# A nanobody against the phosphocarrier protein HPr

Our starting design is a nanobody that sits against the helices of HPr, a bacterial phosphocarrier protein.

The target: MSEISQTVKITYESGLHARASTEFVRLAQRFEAEIKVSRSDGIGVDGKSIIAVMTLGAQLGDEIVIETVGSDAAEALEALIQLVRLDFHGV

The starting nanobody: QVQLQESGGGLVQPGGSLRLSCAASGFTVSSRLMYWVRQAPEKGLEWVSTILSNRGIEYYKESVKGRFTVSRDNAKNTLYLQMNSLKPEDAAQYYCATFRITAGGELDDYRGQGTQVTVSS

Nothing you will see comes from a binding experiment: every structure and every effect is a prediction. Numbering runs sequentially along each chain, without an antibody scheme.

In the middle of the interface, the binder's Leu33, Tyr35 and Leu52 cover target Ala79 and Gln82. On one side, CDR2 reaches the target's Phe31 and its acidic Asp72 and Glu75. On the other, CDR3 lies over target Ile81 and pairs Asp109 with target Arg85. Framework Trp47 rests on target Leu86 and His89.

Each mutant is made from, and compared with, the best design so far, which we call the baseline.

## CDR1 and CDR2 along the target helices

We begin with L52I, which ranks higher and becomes the baseline. The leucine touches target Ala79, while isoleucine reaches Glu75 too. Binder Arg55 also settles against target Asp72 and Glu75, and binder Ile57 against target Leu27. Moving the branch in this hydrophobic side chain may help seat the whole loop.

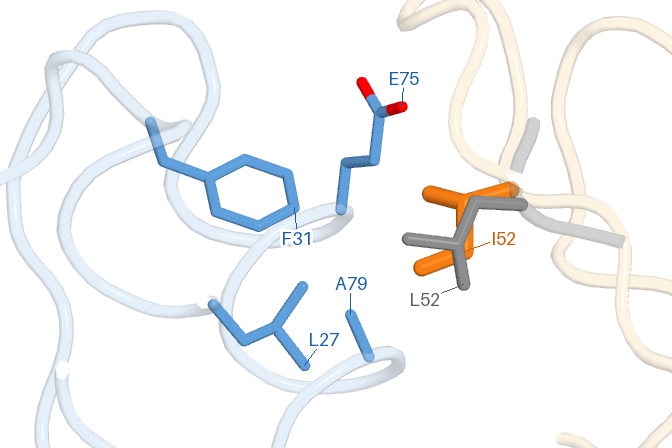
L52I, with the old side chain gray, the new one orange, and target Leu27, Phe31, Glu75 and Ala79 blue. Throughout, dashed lines are the polar contacts of just the one model drawn; only those that persist from model to model count as bonds in the text.

Next door, S53W leaves computed binding about the same. Serine lies against target Glu75, whereas tryptophan finds no lasting partner. Binder Asn54 moves against that glutamate, perhaps compensating. We keep serine.

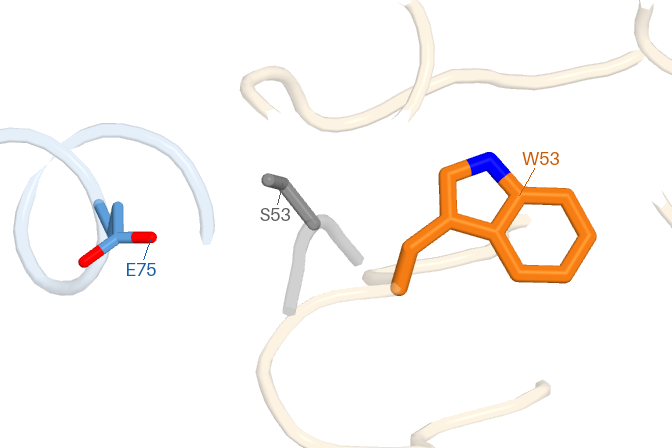
S53W beside target Glu75.

Y35V+I52P+G105A ranks far lower. The original residues touch target Gln82, Glu75 and Ala79, with a backbone hydrogen bond from Gly105 to target Gln6. The mutant cannot be placed reliably. Proline might distort CDR2, but we cannot separate the three mutations.

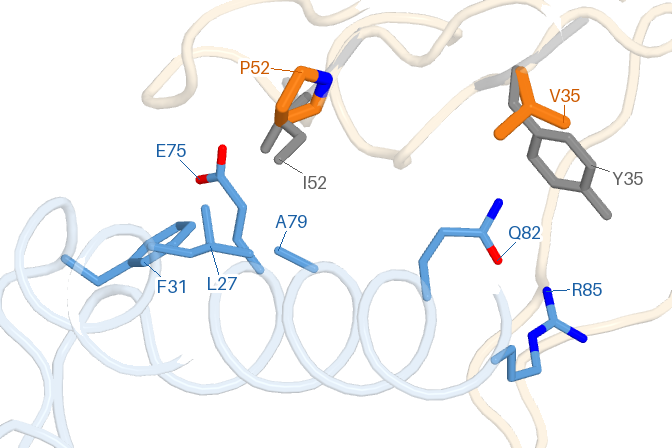
I52P and Y35V overlaid on the baseline pose, with target Leu27, Phe31, Glu75, Ala79, Gln82 and Arg85.

With R32Y, computed binding goes down sharply. Arginine only grazes target Glu78, yet the tyrosine mutant has no convincing position on HPr. So faint a contact does not explain so large a loss.

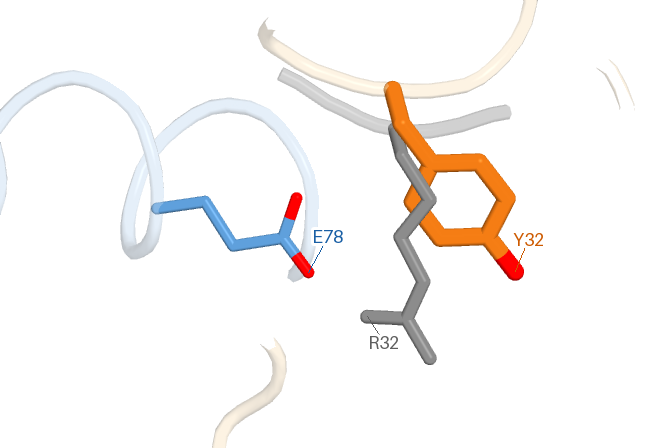
R32Y near target Glu78.

R32K+R55Q+L107W is expected to be a weaker binder. Lys32 gains a salt bridge to target Glu78, and Trp107 adds contact with target Gln6. Gln55 stays on target Phe31 but loses arginine's salt bridges to Asp72 and Glu75. Leaving that acidic patch may outweigh the gains, though no mutation is isolated here.

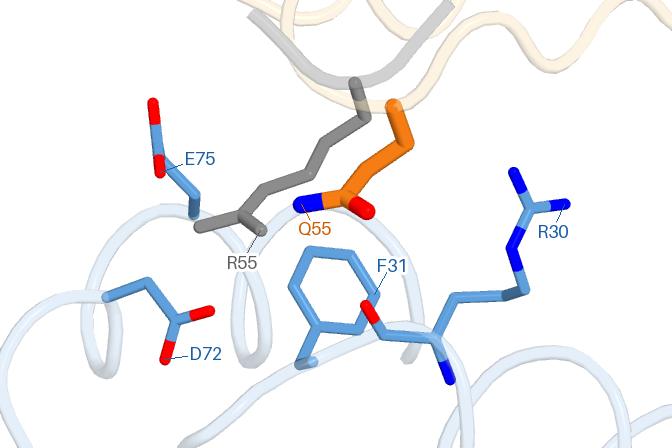
R55Q among target Arg30, Phe31, Asp72 and Glu75.

## The helix face from Glu75 to Arg85

In CDR3, D109W ranks far lower. Aspartate forms a salt bridge with target Arg85, and with tryptophan the binding mode becomes uncertain. A bulky, neutral ring is probably a poor substitute for that charge pair.

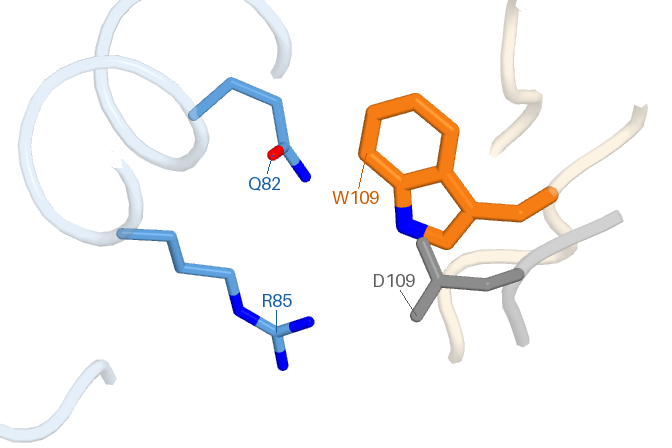
D109W with target Gln82 and Arg85.

I52D is expected to be a much weaker binder. Isoleucine rests on target Glu75 and Ala79, while the mutant yields no dependable complex. Aspartate plausibly costs hydrophobic contact and brings a negative charge up against the glutamate.

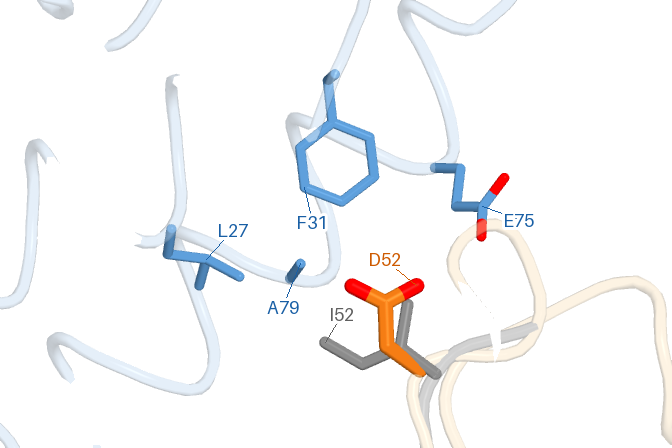
I52D overlaid on the baseline pose, with target Leu27, Phe31, Glu75 and Ala79.

F99L ranks about level, so the baseline stays. Phenylalanine spans target Glu78, Ile81, Gln82 and Arg85, and leucine retains only Glu78 and Arg85. Binder Ile101 gains packing and a backbone hydrogen bond with target Glu78, which may offset the loss. The aromatic ring appears dispensable.

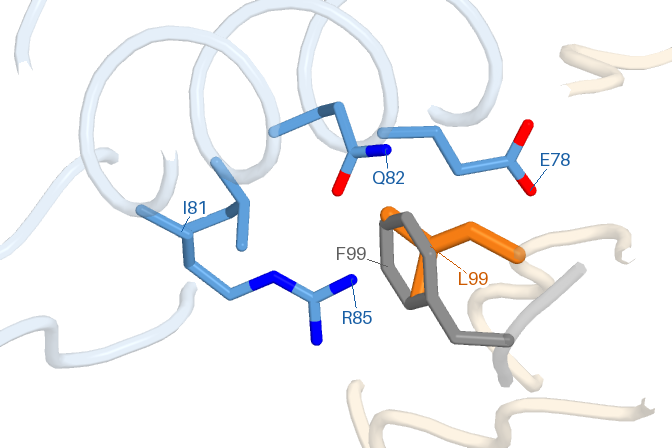
F99L against target Glu78, Ile81, Gln82 and Arg85.

Computed binding goes far down for R32N+Y35I+T50I. In the baseline, Tyr35 leans on target Gln82, Arg32 brushes target Glu78, and Thr50 skims target Gln82 and Leu86. With no trustworthy placement for the mutant, we cannot say which change matters most.

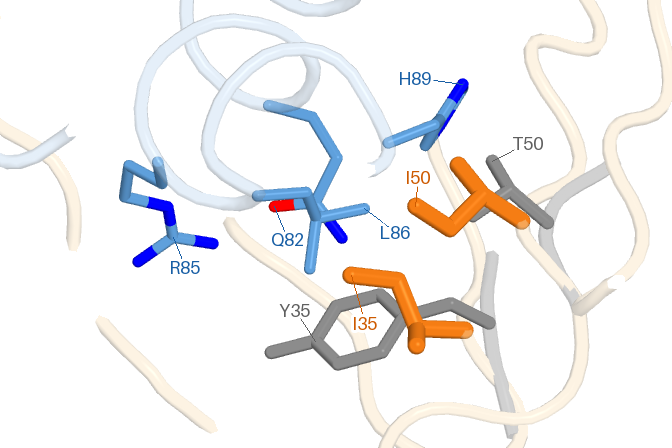
Y35I and T50I overlaid on the baseline pose, with target Gln82, Arg85, Leu86 and His89.

The single mutation L33S ranks far lower. Leucine covers target Ala79 and Gln82, and with serine the nanobody finds no clear seat. A small polar group probably leaves this central patch poorly filled.

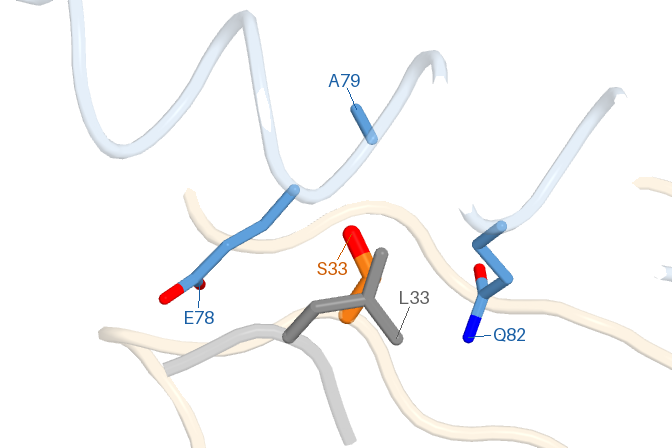
L33S facing target Glu78, Ala79 and Gln82.

I52W+N54Y+F99W is expected to bind far more weakly. The original side chains line the target helix from Glu75 to Arg85, and their replacements give no reliable arrangement. All three are larger, so crowding is a reasonable guess.

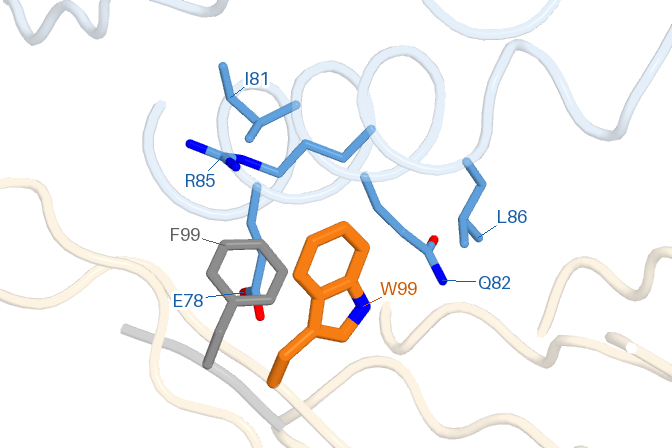
F99W with target Glu78, Ile81, Gln82, Arg85 and Leu86.

For R55W+Y59F+F99I, computed binding drops steeply. The mutations remove the charge facing target Asp72 and Glu75, alter the ring on target Leu27 and His89, and reshape the side chain over target Ile81. The new contacts are too uncertain to single out a cause.

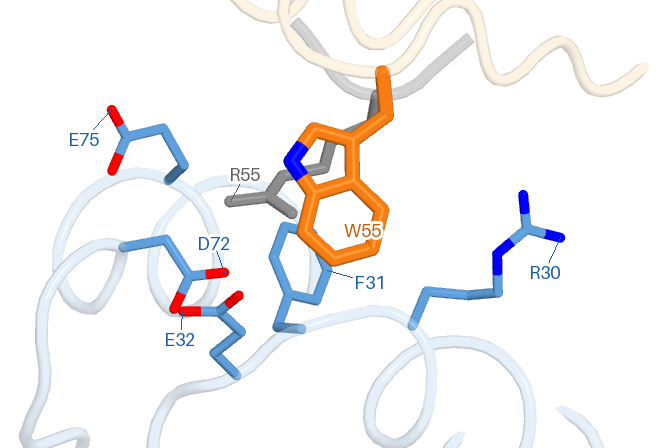
R55W among target Arg30, Phe31, Glu32, Asp72 and Glu75.

F99M is expected to be a stronger binder, and we carry it forward. Methionine keeps phenylalanine's contacts with target Glu78, Ile81 and Gln82, though not Arg85. As with leucine, binder Ile101 gains packing and a backbone hydrogen bond at target Glu78. The flexible methionine may allow that adjustment while holding surface that leucine gives up.

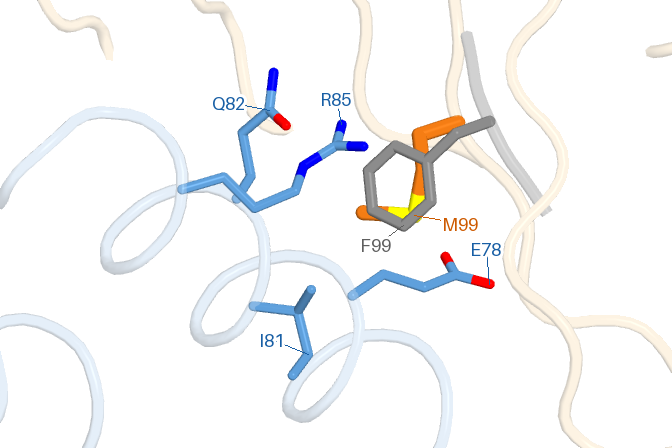
F99M against target Glu78, Ile81, Gln82 and Arg85.

Y35F+L107S+D109S ranks far below this baseline. Phe35 keeps only a trace of tyrosine's contact with target Gln82. Ser107 trades packing on target Gln6 and Ile81 for a hydrogen bond to Arg85, and Ser109 loses the salt bridge to that arginine. The new hydrogen bond seems a poor return for these combined losses.

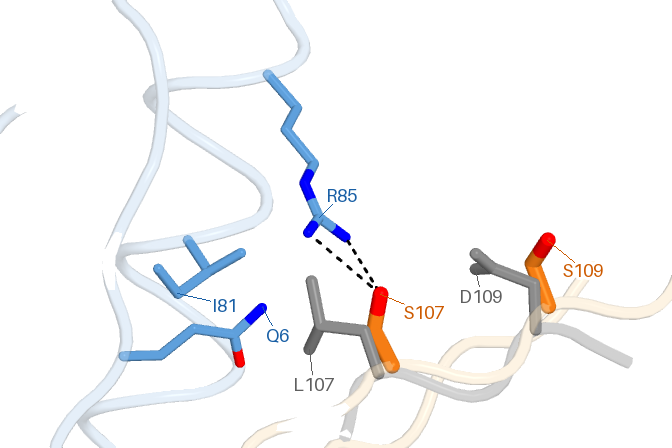
L107S and D109S near target Gln6, Ile81 and Arg85.

## The loop edges and the acidic patch

With N54R, computed binding goes down. Like asparagine, arginine only skims target Glu75, forming no salt bridge. Nearby, binder Arg55 loses a backbone hydrogen bond to target Arg30, and binder Ile57 shifts from target Leu27 to Phe31. In this setting, the extra arginine may unsettle the loop.

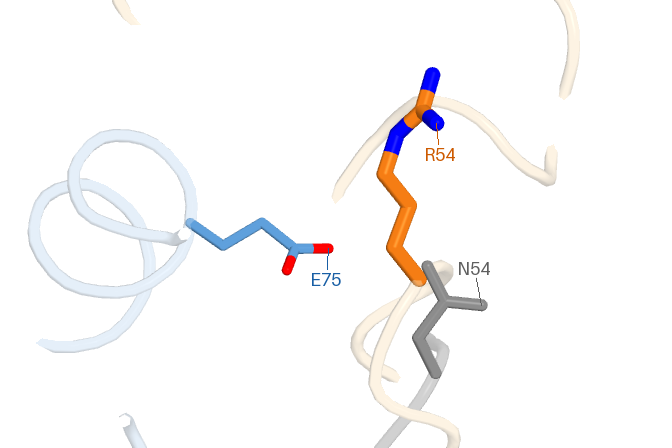
N54R beside target Glu75.

T102S+E106Q+D108L ranks higher, and all three mutations join the baseline. None of these CDR3 positions holds a steady contact with HPr before or after, so contacts do not explain the gain. Removing two negative charges might ease the approach to an acidic surface.

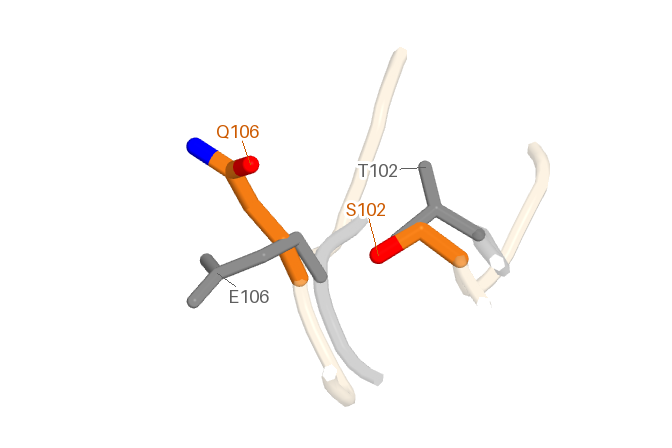
E106Q and T102S, with no target residue close enough to draw.

E58I makes little difference to computed binding and is not kept. Neither side chain engages the target consistently, although binder Tyr35 and Thr50 gain hydrogen bonds to target Arg85 and Gln82, respectively, as other contacts lapse.

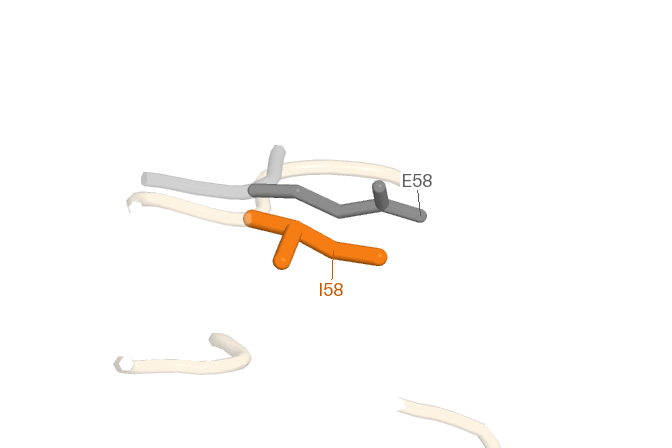
E58I, with no target residue close enough to draw.

I52N+N54R+R55Y is expected to be a far weaker binder. Positions 52 and 54 both lose touch with target Glu75. Tyr55 lies against target Phe31, Asp72 and Glu75 and hydrogen-bonds to Asp72, but nothing replaces the salt bridges of Arg55. That loss, together with a polar residue at 52, may loosen CDR2.

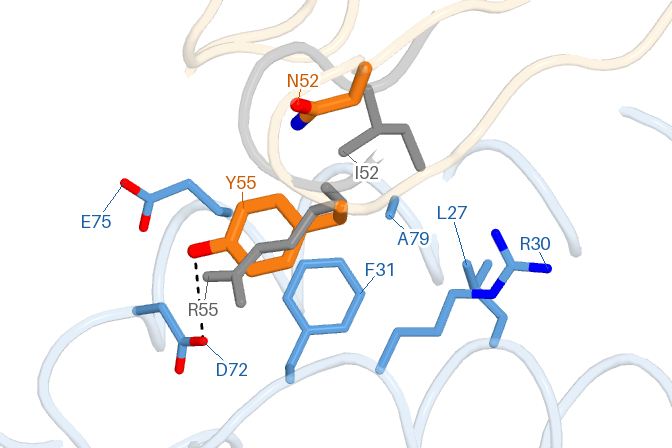
R55Y and I52N with target Leu27, Arg30, Phe31, Asp72, Glu75 and Ala79.

With R32S+N54R+R55Y, computed binding goes up, and we keep the set. Ser32 gives up a salt bridge that arginine makes to target Glu78 in this baseline. Tyr55 rests on target Phe31 and hydrogen-bonds to Asp72, while Arg54 lies across the acidic patch and takes over the salt bridge to target Glu75. The two neighbors appear to share the old job of Arg55. The previous mutant has the same pair, so the difference lies in retaining Ile52, introducing Ser32, or both.

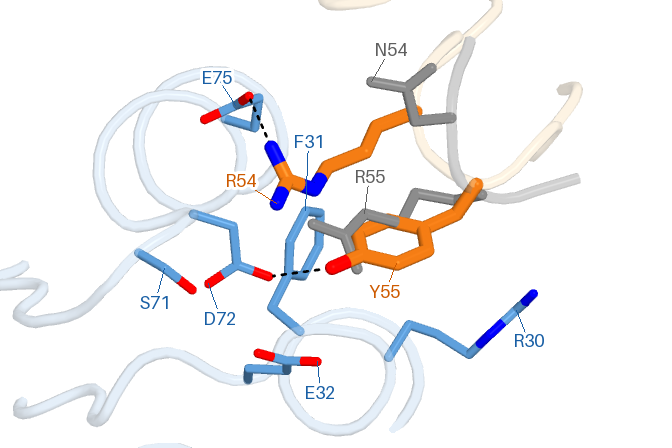
R55Y and N54R with target Arg30, Phe31, Glu32, Ser71, Asp72 and Glu75.

## The whole interface

The best design carries R32S+L52I+N54R+R55Y+F99M+T102S+E106Q+D108L. It ranks far higher than the start, and its interface is predicted with confidence.

Its sequence: QVQLQESGGGLVQPGGSLRLSCAASGFTVSSSLMYWVRQAPEKGLEWVSTIISRYGIEYYKESVKGRFTVSRDNAKNTLYLQMNSLKPEDAAQYYCATMRISAGGQLLDYRGQGTQVTVSS

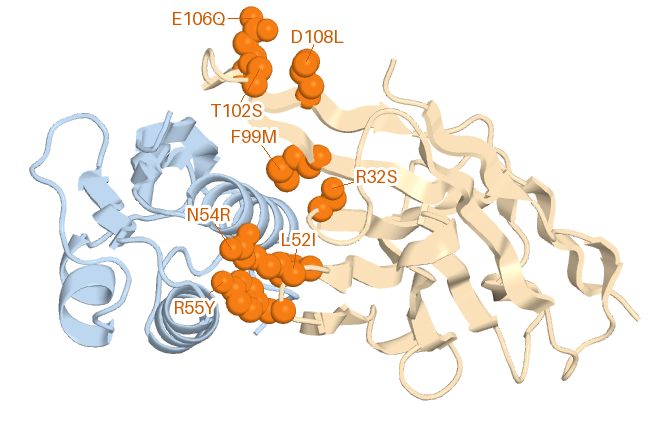
The final complex, with HPr pale blue, the nanobody pale orange, and side chains that differ from the start as orange spheres.

So what does HPr want from a binder? The predictions favor medium-sized hydrophobic side chains at the center: binder Leu33 and Ile52 over target Ala79, and a flexible Met99 across target Glu78, Ile81 and Gln82. Binder Trp47, Ile57, Tyr59, Ile101 and Leu107 extend that surface, although none is tested alone.

Around this center, they favor complementary polar groups. Binder Asp109 pairs with target Arg85, with hydrogen bonds from binder Tyr35 and Thr50 nearby. The target's Asp72 and Glu75 suit a well-placed positive charge in CDR2, either Arg55 or, in the best design, Arg54 beside a Tyr55 that covers target Phe31. Less negative charge on the outer positions of CDR3 may help as well.

The predictions argue against serine at binder position 33, aspartate at 52, tyrosine at 32, tryptophan at 109, and simply adding Arg54 beside Arg55. An extra charge seems useful here only when the surrounding loop lets it reach a partner.